The target was a phosphoesterase from Fusobacterium.

Target sequence: MKILFITDSHRHFSFLVEMMEKEKPQRVFAMGDYTKDFEELSYLYSEIPFEIVKGNCDFWDSHFSEEKIIFLEGKRIFLTHGHLYGVKSSYDSLREMGRKMKCDIILFGHTHREFLEEKDMILANPGAAQDGKYGILDLQKEK

Starting binder: QVIAEIRADGLLLALYEGDFTIVDEERDPSLSEDERVEALVEFIRERRGDAAAERLRRYRREQ

Modelled complex:
């Protein structure tokens, strides 16, 4: 299962369309800033399931939640923008929450900096979509 | 293109940087909003066809 994960689009909608056309994902996970961009993308790609969480700039968007846990192909995936966990200062709070919730993967944004770490869990920030950066998560089907 | 990747049991996770087409009319401050919408509509039409372009135009009108 091919998942596109994106964050921090900040009104760069045409980049999101290019990412969709290039990668042809089966699902999209979007970590906020701006939920309006991701909502419009979901309208355009209505055949594809989207999971969207709010960023710090999406404070007033009551349609979307702050965070989600997704269970897919035997993995527990935590989606958060990261601003509620102080990721600009340290990843410690985010790691602690991931351990507490027994997550396999944490996908986040907010910093506009790509980050990838594999220890007891995978912690990933694809970097900002406004900078042409994105992530692909490919999950093998659960047996 | 690939910035970083992890290959683990049952998954591949990769981070990418793309060289994407910017719709110049979206970034040009001398363009009207109508001109920007039409540039984006044509960008969509080229990639996803007429029906998708009209869905985008309708969405933007309602905003």
């Amino acid at each position: 299962m091919k998942i596109l994960f994106i964050t921090d689009s900040h009104r760069h909608f045409s980049f999101l369309v290019e990412m969709m056309e290039k990668e042809k994902p089966q699902r999209v996970f979007a970590m906020g800033d701006y939920t309006k961009d991701f909502e419009e993308l979901s309208y355009l790609y209505s055949e594809i399931p989207f999971e969207i969480v709010k960023g710090n700039c999406d404070f007033w968007d009551s349609h979307f939640s702050e965070e989600k846990i997704i269970f897919l192909e035997g993995k527990r995936i935590f989606l958060t923008h990261g601003h509620l966990y102080g990721v600009k200062s340290s990843y410690d709070s985010l790691r602690e929450m991931g351990r507490k919730m027994k997550c396999d993967i944490i996908l986040f944004g907010h910093t506009h900096r790509e980050f990838l770490e594999e220890k007891d869990m995978i912690l990933a920030n694809p970097g900002a979509a406004q900078d042409g950066k994105y992530g692909i998560l490919d999950l093998q089907k659960e047996k | 293109q690939v910035i970083a990747e992890i290959r683990a049991d049952g998954l591949l996770l990769a981070l990418y940087e793309g060289d994407f087409t910017i719709v110049d009319e979206e970034r040009d401050p001398s363009l009207s909003e109508d001109e920007r919408v039409e540039a984006l509509v044509e960008f969509i039409r080229e990639r996803r066809g007429d029906a998708a372009a009209e869905r985008l135009r309708r969405y933007r009108r309602e905003q």

All structures and outcomes here are computed predictions, with no experiment to confirm them.

The first variant was I3L+E17R+R55K, at binder positions touching target E114, K133 and Y43, respectively. Predicted affinity increased, making this the baseline, the design to build on and compare against. L3 also reached target K133, while K55 added hydrogen bonds to target S46 and the L44 backbone. Either gain may have helped.

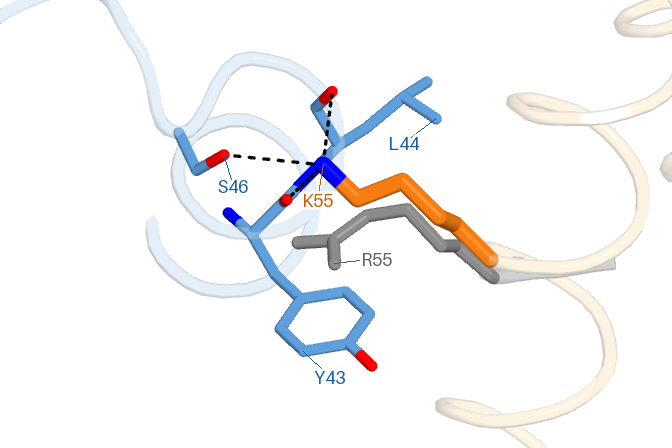
R55K beside target Y43, L44 and S46, with the old side chain gray, the new one orange and the target blue. Each close-up shows one of several predicted models, with close polar atoms joined by dashes; some don't hold up in repeat predictions, and the text doesn't count them.

In L15S+Y16W+R60Y, the leucine had rested on target F5, L116 and P126, the tyrosine on Y134 and I136, and the arginine had paired with E40. Predicted affinity decreased sharply, and no reliable binding arrangement emerged. Losing hydrophobic packing and a salt bridge could both have contributed.

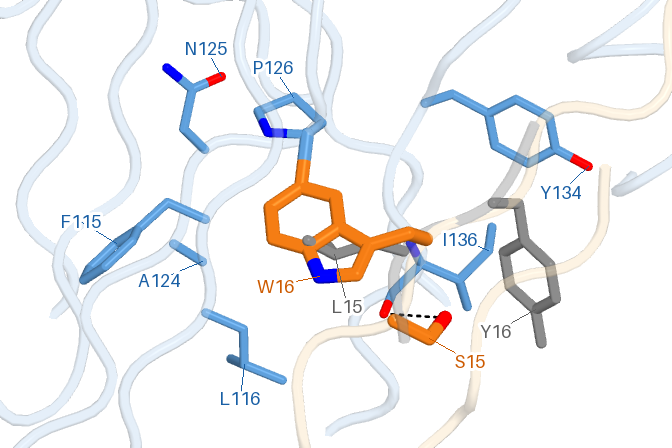
Y16W and L15S near target L116, P126, Y134 and I136.

E5N+R17A+L40R changed residues that grazed target L116 and lay against K133 and F13, respectively. It was computed to be unfavorable. Those contacts survived, and R40 added a salt bridge to target E40, so the contacts leave the decrease unexplained.

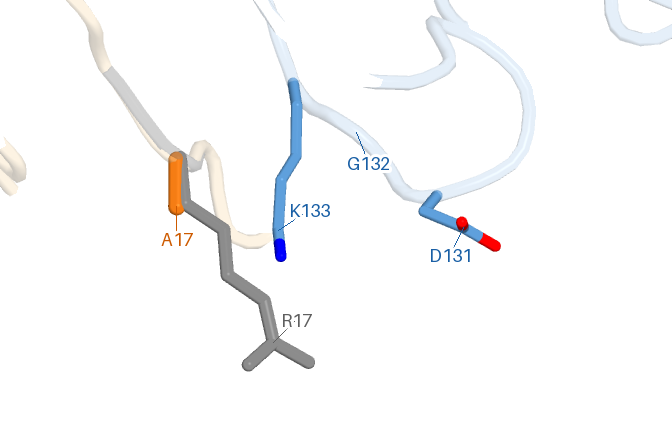
R17A beside target D131, G132 and K133.

Y16E+F20L+E26R replaced a tyrosine on target Y134 and I136, a loop phenylalanine among target F15, E18, M19, G132 and Y134, and a peripheral glutamate. Predicted affinity fell steeply, and the binder could not be placed with confidence. Removing two aromatic rings may have cost too much packing.

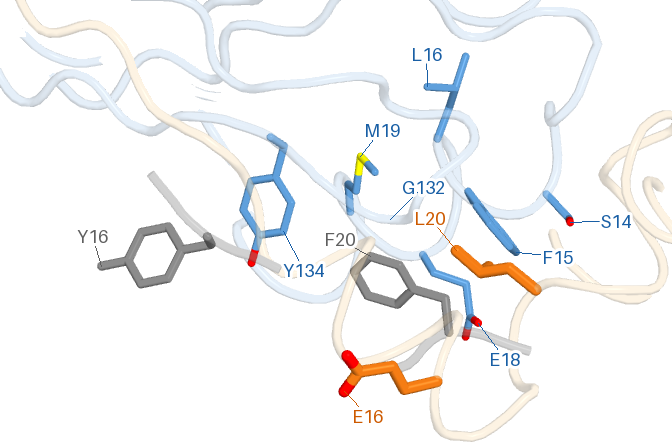
F20L and Y16E, overlaid on the baseline pose, near target F15, M19 and Y134.

Next came L11V+Y59W. The leucine had sat among target I105, I122, L137 and L139, and the tyrosine against E40 and Y43. Predicted affinity was essentially unchanged, and the baseline stayed. V11 traded target L137 for K75, and W59 added target E39. Both positions kept their chemical character, which may explain the tolerance.

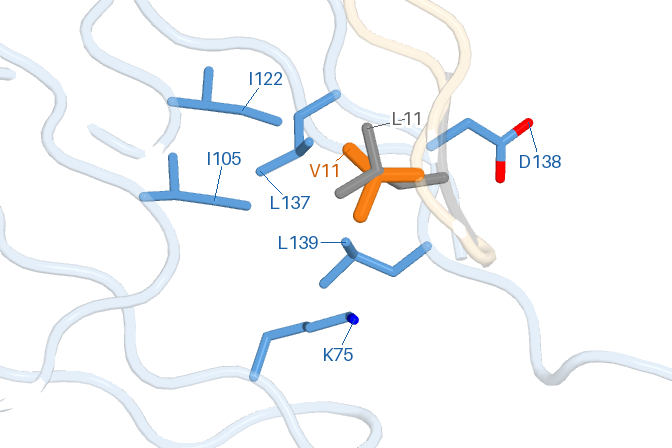
L11V among target K75, I105, I122, L137 and L139.

In E5Y+I6A+Y59A, the glutamate had skimmed target L116, the isoleucine had covered L116, E118 and I122, and the tyrosine had met E40 and Y43. Predicted affinity decreased. A6 lost target I122 and A59 lost target Y43, suggesting that alanine was too short for these surfaces.

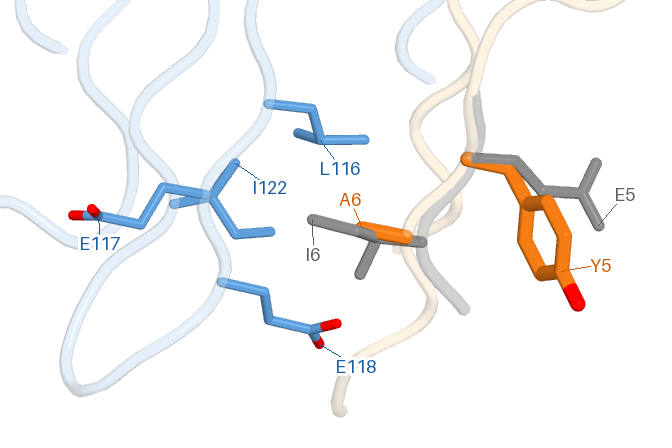
I6A and E5Y beside target L116, E118 and I122.

L3F+E5N+L15G altered a leucine on target E114 and K133, the glutamate near target L116, and the leucine on target F5, L116 and P126. It was computed to be strongly unfavorable. F3 kept only target E114, while binder N5 and G15 made no lasting contact. Glycine probably left a hydrophobic patch uncovered and may have loosened the strand.

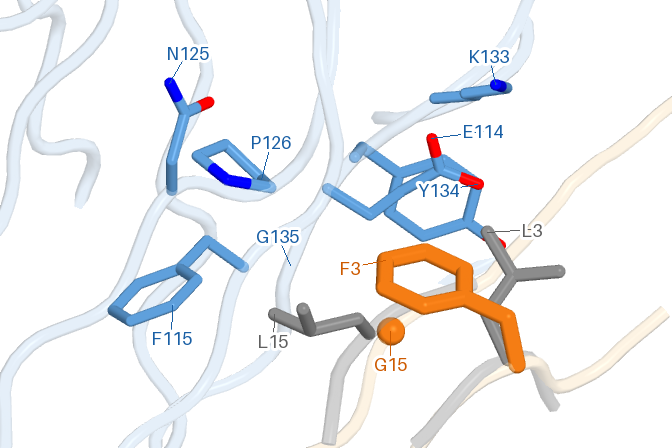
L15G and L3F near target E114, P126 and K133.

L11A+R47L+Y59R replaced the leucine in the target's I105, I122, L137 and L139 cluster, an arginine paired with target E18, and the tyrosine on target E40 and Y43. Predicted affinity went down. Binder A11 and L47 made only glancing contacts, losses that apparently outweighed a new salt bridge from R59 to target E39.

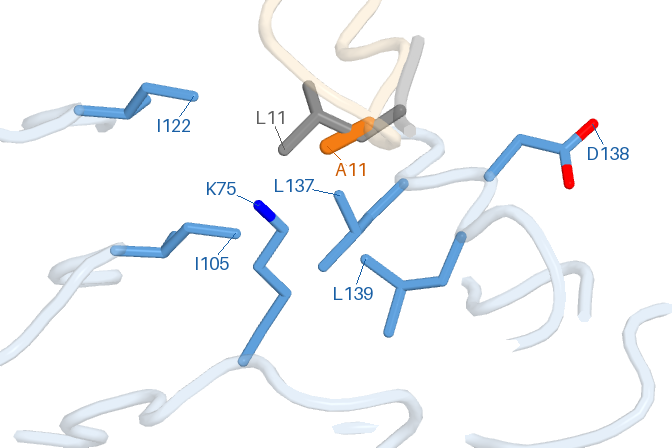
L11A facing target I105, I122, L137 and L139.

In A4V+K55R+Y59R, the alanine had touched target L116, the lysine had hydrogen-bonded to Y43, L44 and S46, and the tyrosine had leaned on E40 and Y43. The combination was computed to be unfavorable. V4 kept its contact and R59 paired with target E40, but binder R55 had no stable partner. The lost hydrogen bonds were a plausible cause.

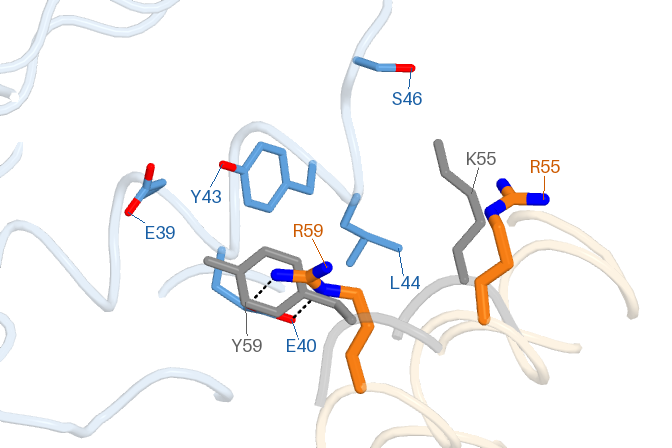
Y59R and K55R along target E40, Y43, L44 and S46.

Y16V+I22P+R48K changed the tyrosine on target Y134 and I136, an isoleucine on target F15, and an arginine bridging target E21 and E47. Predicted affinity increased, and this became the baseline. V16 retained the backbone hydrogen bond to target Y134, P22 stayed on target F15, and K48 still paired with target E21. Nearby, binder L15 gained target E114. The contacts offered no clear explanation, though proline may have stiffened the loop.

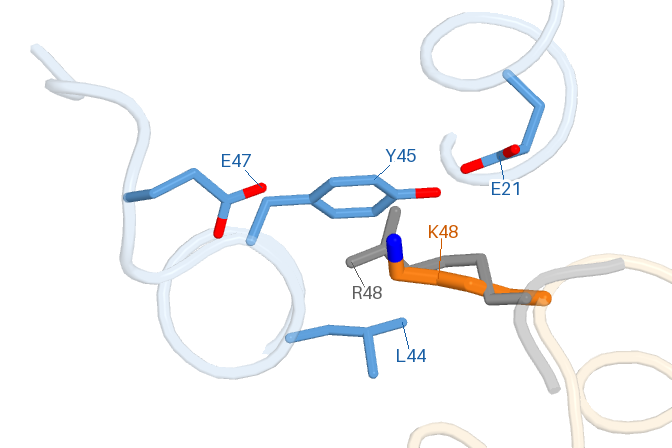
R48K beside target E21, Y45 and E47.

In L13Y+K48R+K55A, the leucine had nestled against target F5, L116, A124 and L137, K48 had paired with target E21, and K55 had hydrogen-bonded to target Y43 and S46. A large decrease in predicted affinity followed. Y13 exchanged target F5 and A124 for I105 and I122, and A55 only brushed target Y43, although binder R48 gained polar contacts. Tyrosine may have been too bulky, compounding the loss of the lysine's hydrogen bonds.

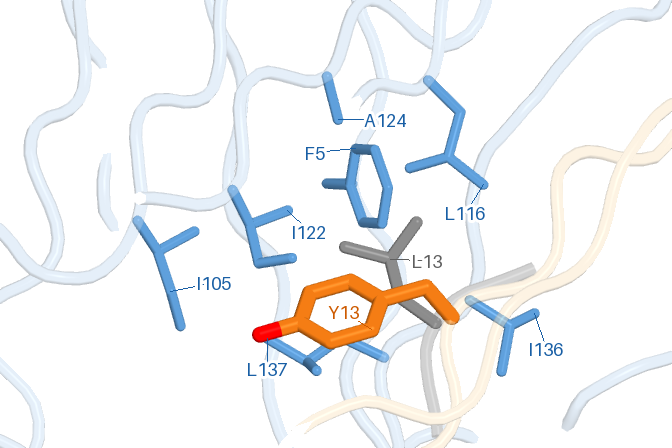
L13Y among target F5, L116, A124 and L137.

A52M+R60L replaced an alanine just within reach of target L44 and the arginine paired with target E40. It was computed to be highly unfavorable. M52 settled against target L44 and L60 against target F13, but the E40 salt bridge disappeared, as did that between binder R47 and target E18. Added hydrophobic contact seemingly could not replace them.

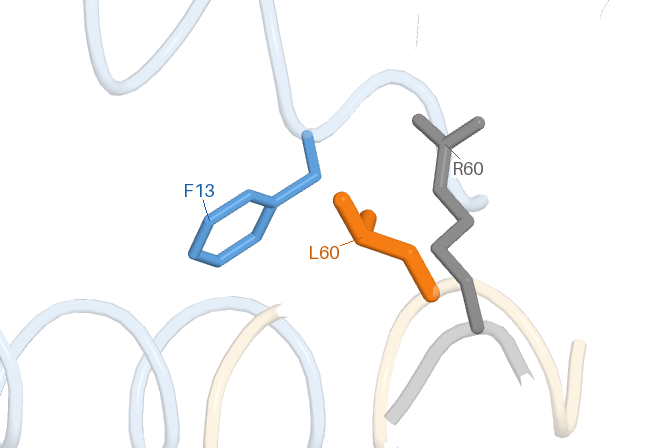
R60L near target F13, with the old binder overlaid on the new pose.

In I6R+A14E+E26D, the isoleucine had covered target L116, E118 and I122, the alanine had paired backbones with I136, and the glutamate had hydrogen-bonded to F13 and S14. Predicted affinity declined. R6 gained a salt bridge to target E118 but lost L116, binder E14 kept its backbone bond, and binder D26 disengaged. Aspartate may have been too short to reach.

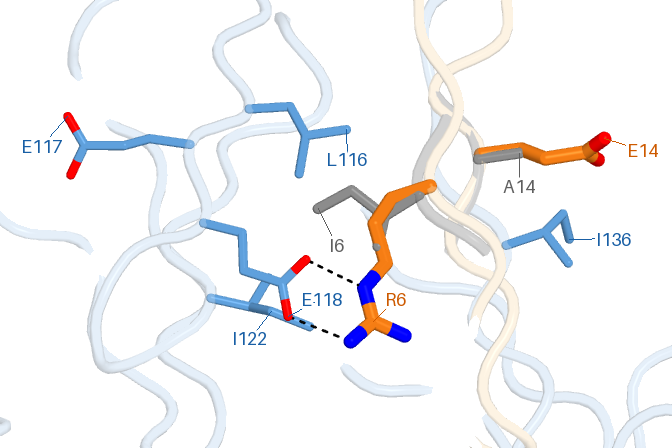
I6R and A14E near target L116, E118, I122 and I136.

V23F+R27N changed a loop valine on target S14 and an arginine against target R11 and H12. The pair was computed to be favorable and joined the baseline. F23 remained on target S14, while N27 hydrogen-bonded to both the backbone and side chain of target R11. A neutral amide plausibly suited that positive neighbor better than another arginine did.

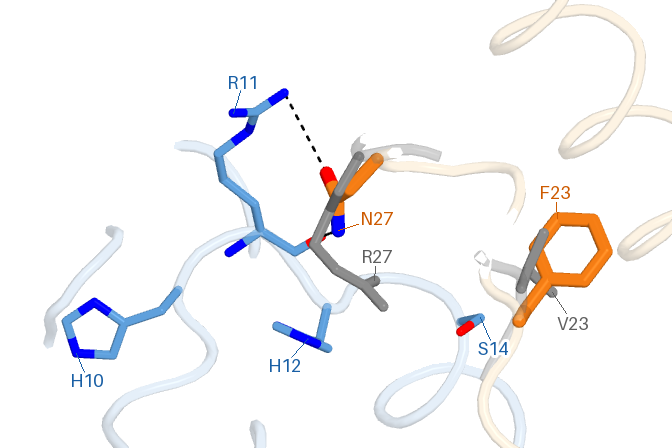
R27N and V23F beside target R11, H12 and S14.

N27R+K55R+Y59R replaced the asparagine bonded to target R11, the lysine bonded to target Y43 and S46, and the tyrosine on target E40 and Y43. Predicted affinity dropped substantially. R27 touched only target H12, and binder R55 lost its hold. R59 paired with target E40, probably too little to offset the missing hydrogen bonds.

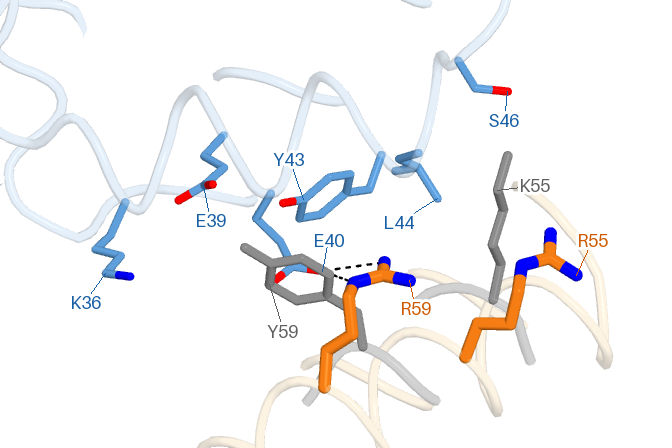
Y59R and K55R near target E40, Y43, L44 and S46.

In G10Q+V16Y+K48Y, the glycine and valine had made backbone hydrogen bonds with target Q140 and Y134, and the lysine had lain on target L44 and Y45. This was computed to be very unfavorable, with no dependable model of the complex. Earlier baselines had accommodated Y16, so suspicion fell on losing the flexible loop glycine or adding a ring at binder position 48.

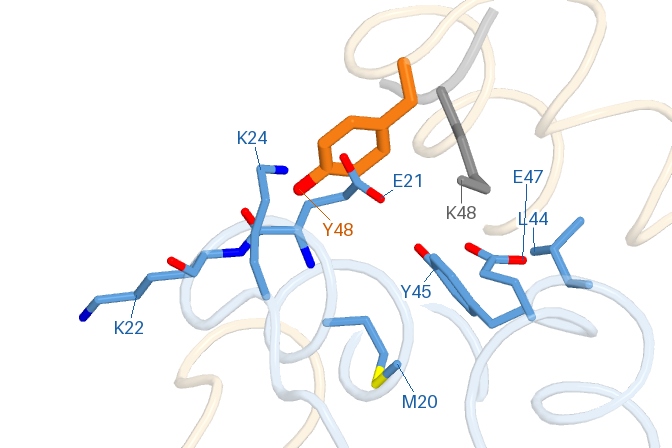
K48Y, overlaid on the baseline pose, near target E21, L44 and Y45.

F43L+L56F exchanged side chains between the binder's helices, where the phenylalanine had touched target S14, V17 and E18, and the leucine target F13 and E40. Predicted affinity decreased greatly, and the binder's placement became uncertain. The exchange might have left a gap at one site and crowded the other.

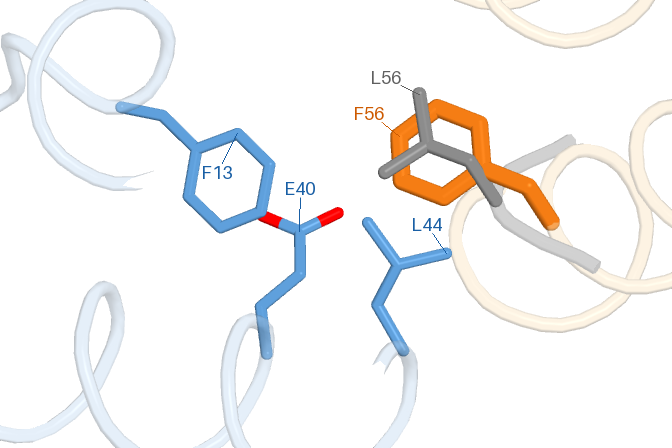
L56F, overlaid on the baseline pose, beside target F13, E40 and L44.

P22I+N27L+K55R altered the proline on target F15, the asparagine bonded to target R11, and the lysine bonded to target Y43 and S46. The computed effect was strongly unfavorable. Binder I22 and L27 had no consistent contacts, and R55 merely grazed target Y43 and L44. A looser loop and fewer hydrogen bonds could account for it.

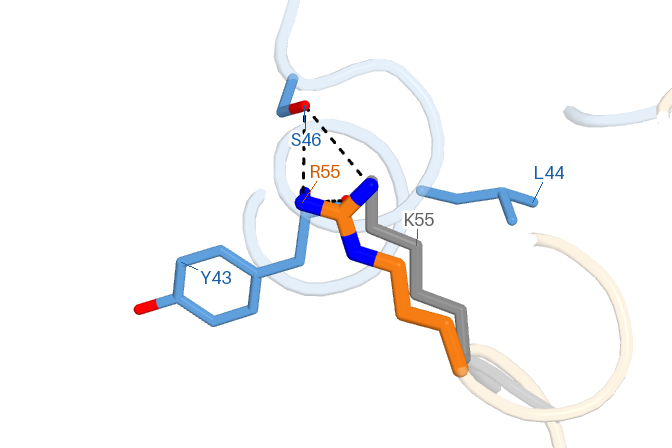
K55R beside target Y43, L44 and S46.

R17E+P22I+K55R restored three starting residues, at positions that had touched target K133, F15, and the stretch from Y43 to S46. Predicted affinity fell far below the baseline's. Binder E17 and I22 made no persistent contact, and R55 rested on target Y43 without hydrogen bonds. Keeping binder N27 was apparently not enough to withstand these losses.

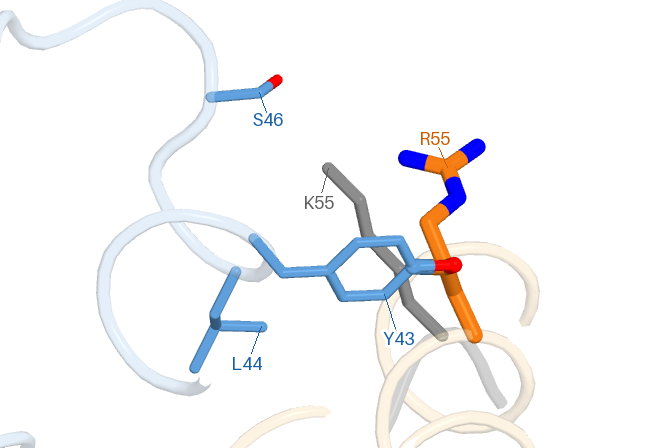
K55R with target Y43, L44 and S46.

The best design carried I3L+E17R+R55K, Y16V+I22P+R48K and V23F+R27N. Its predicted affinity was far higher than at the start, and its interface was modelled with confidence.

Final binder: QVLAEIRADGLLLALVRGDFTPFDEENDPSLSEDERVEALVEFIRERKGDAAAEKLRRYRREQ

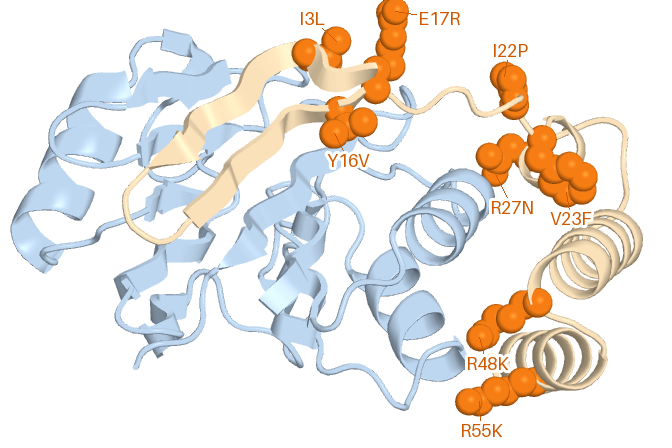
The final complex, with the target pale blue, the binder pale orange and side chains that differ from the start as orange spheres.

The predictions favored a binder whose backbone, at positions 10, 12, 14, 16 and 18, paired with the target's from Q140 to G132. They also favored aliphatic side chains at binder positions 6, 11, 13 and 15, covering the hydrophobic surface around target F5, L116, I122 and L137. In the binder's loop, the preferred combination was aromatic F20 and rigid P22 on target F15, with E26 and N27 hydrogen-bonding to target S14 and R11. On the binder's helices, it was hydrophobic F43 and L56 against target V17 and F13, positive R47 and R60 opposite target E18 and E40, and lysine at 55 with an aromatic ring at 59 beside target Y43.

The predictions disfavored variants that cut the strands' hydrophobic residues down to alanine, serine or glycine, enlarged binder L13, replaced G10, shortened E26, removed those salt bridges, or put arginine at binder position 55 or 59. Because every variant combined replacements, each of these single-position preferences remains an inference.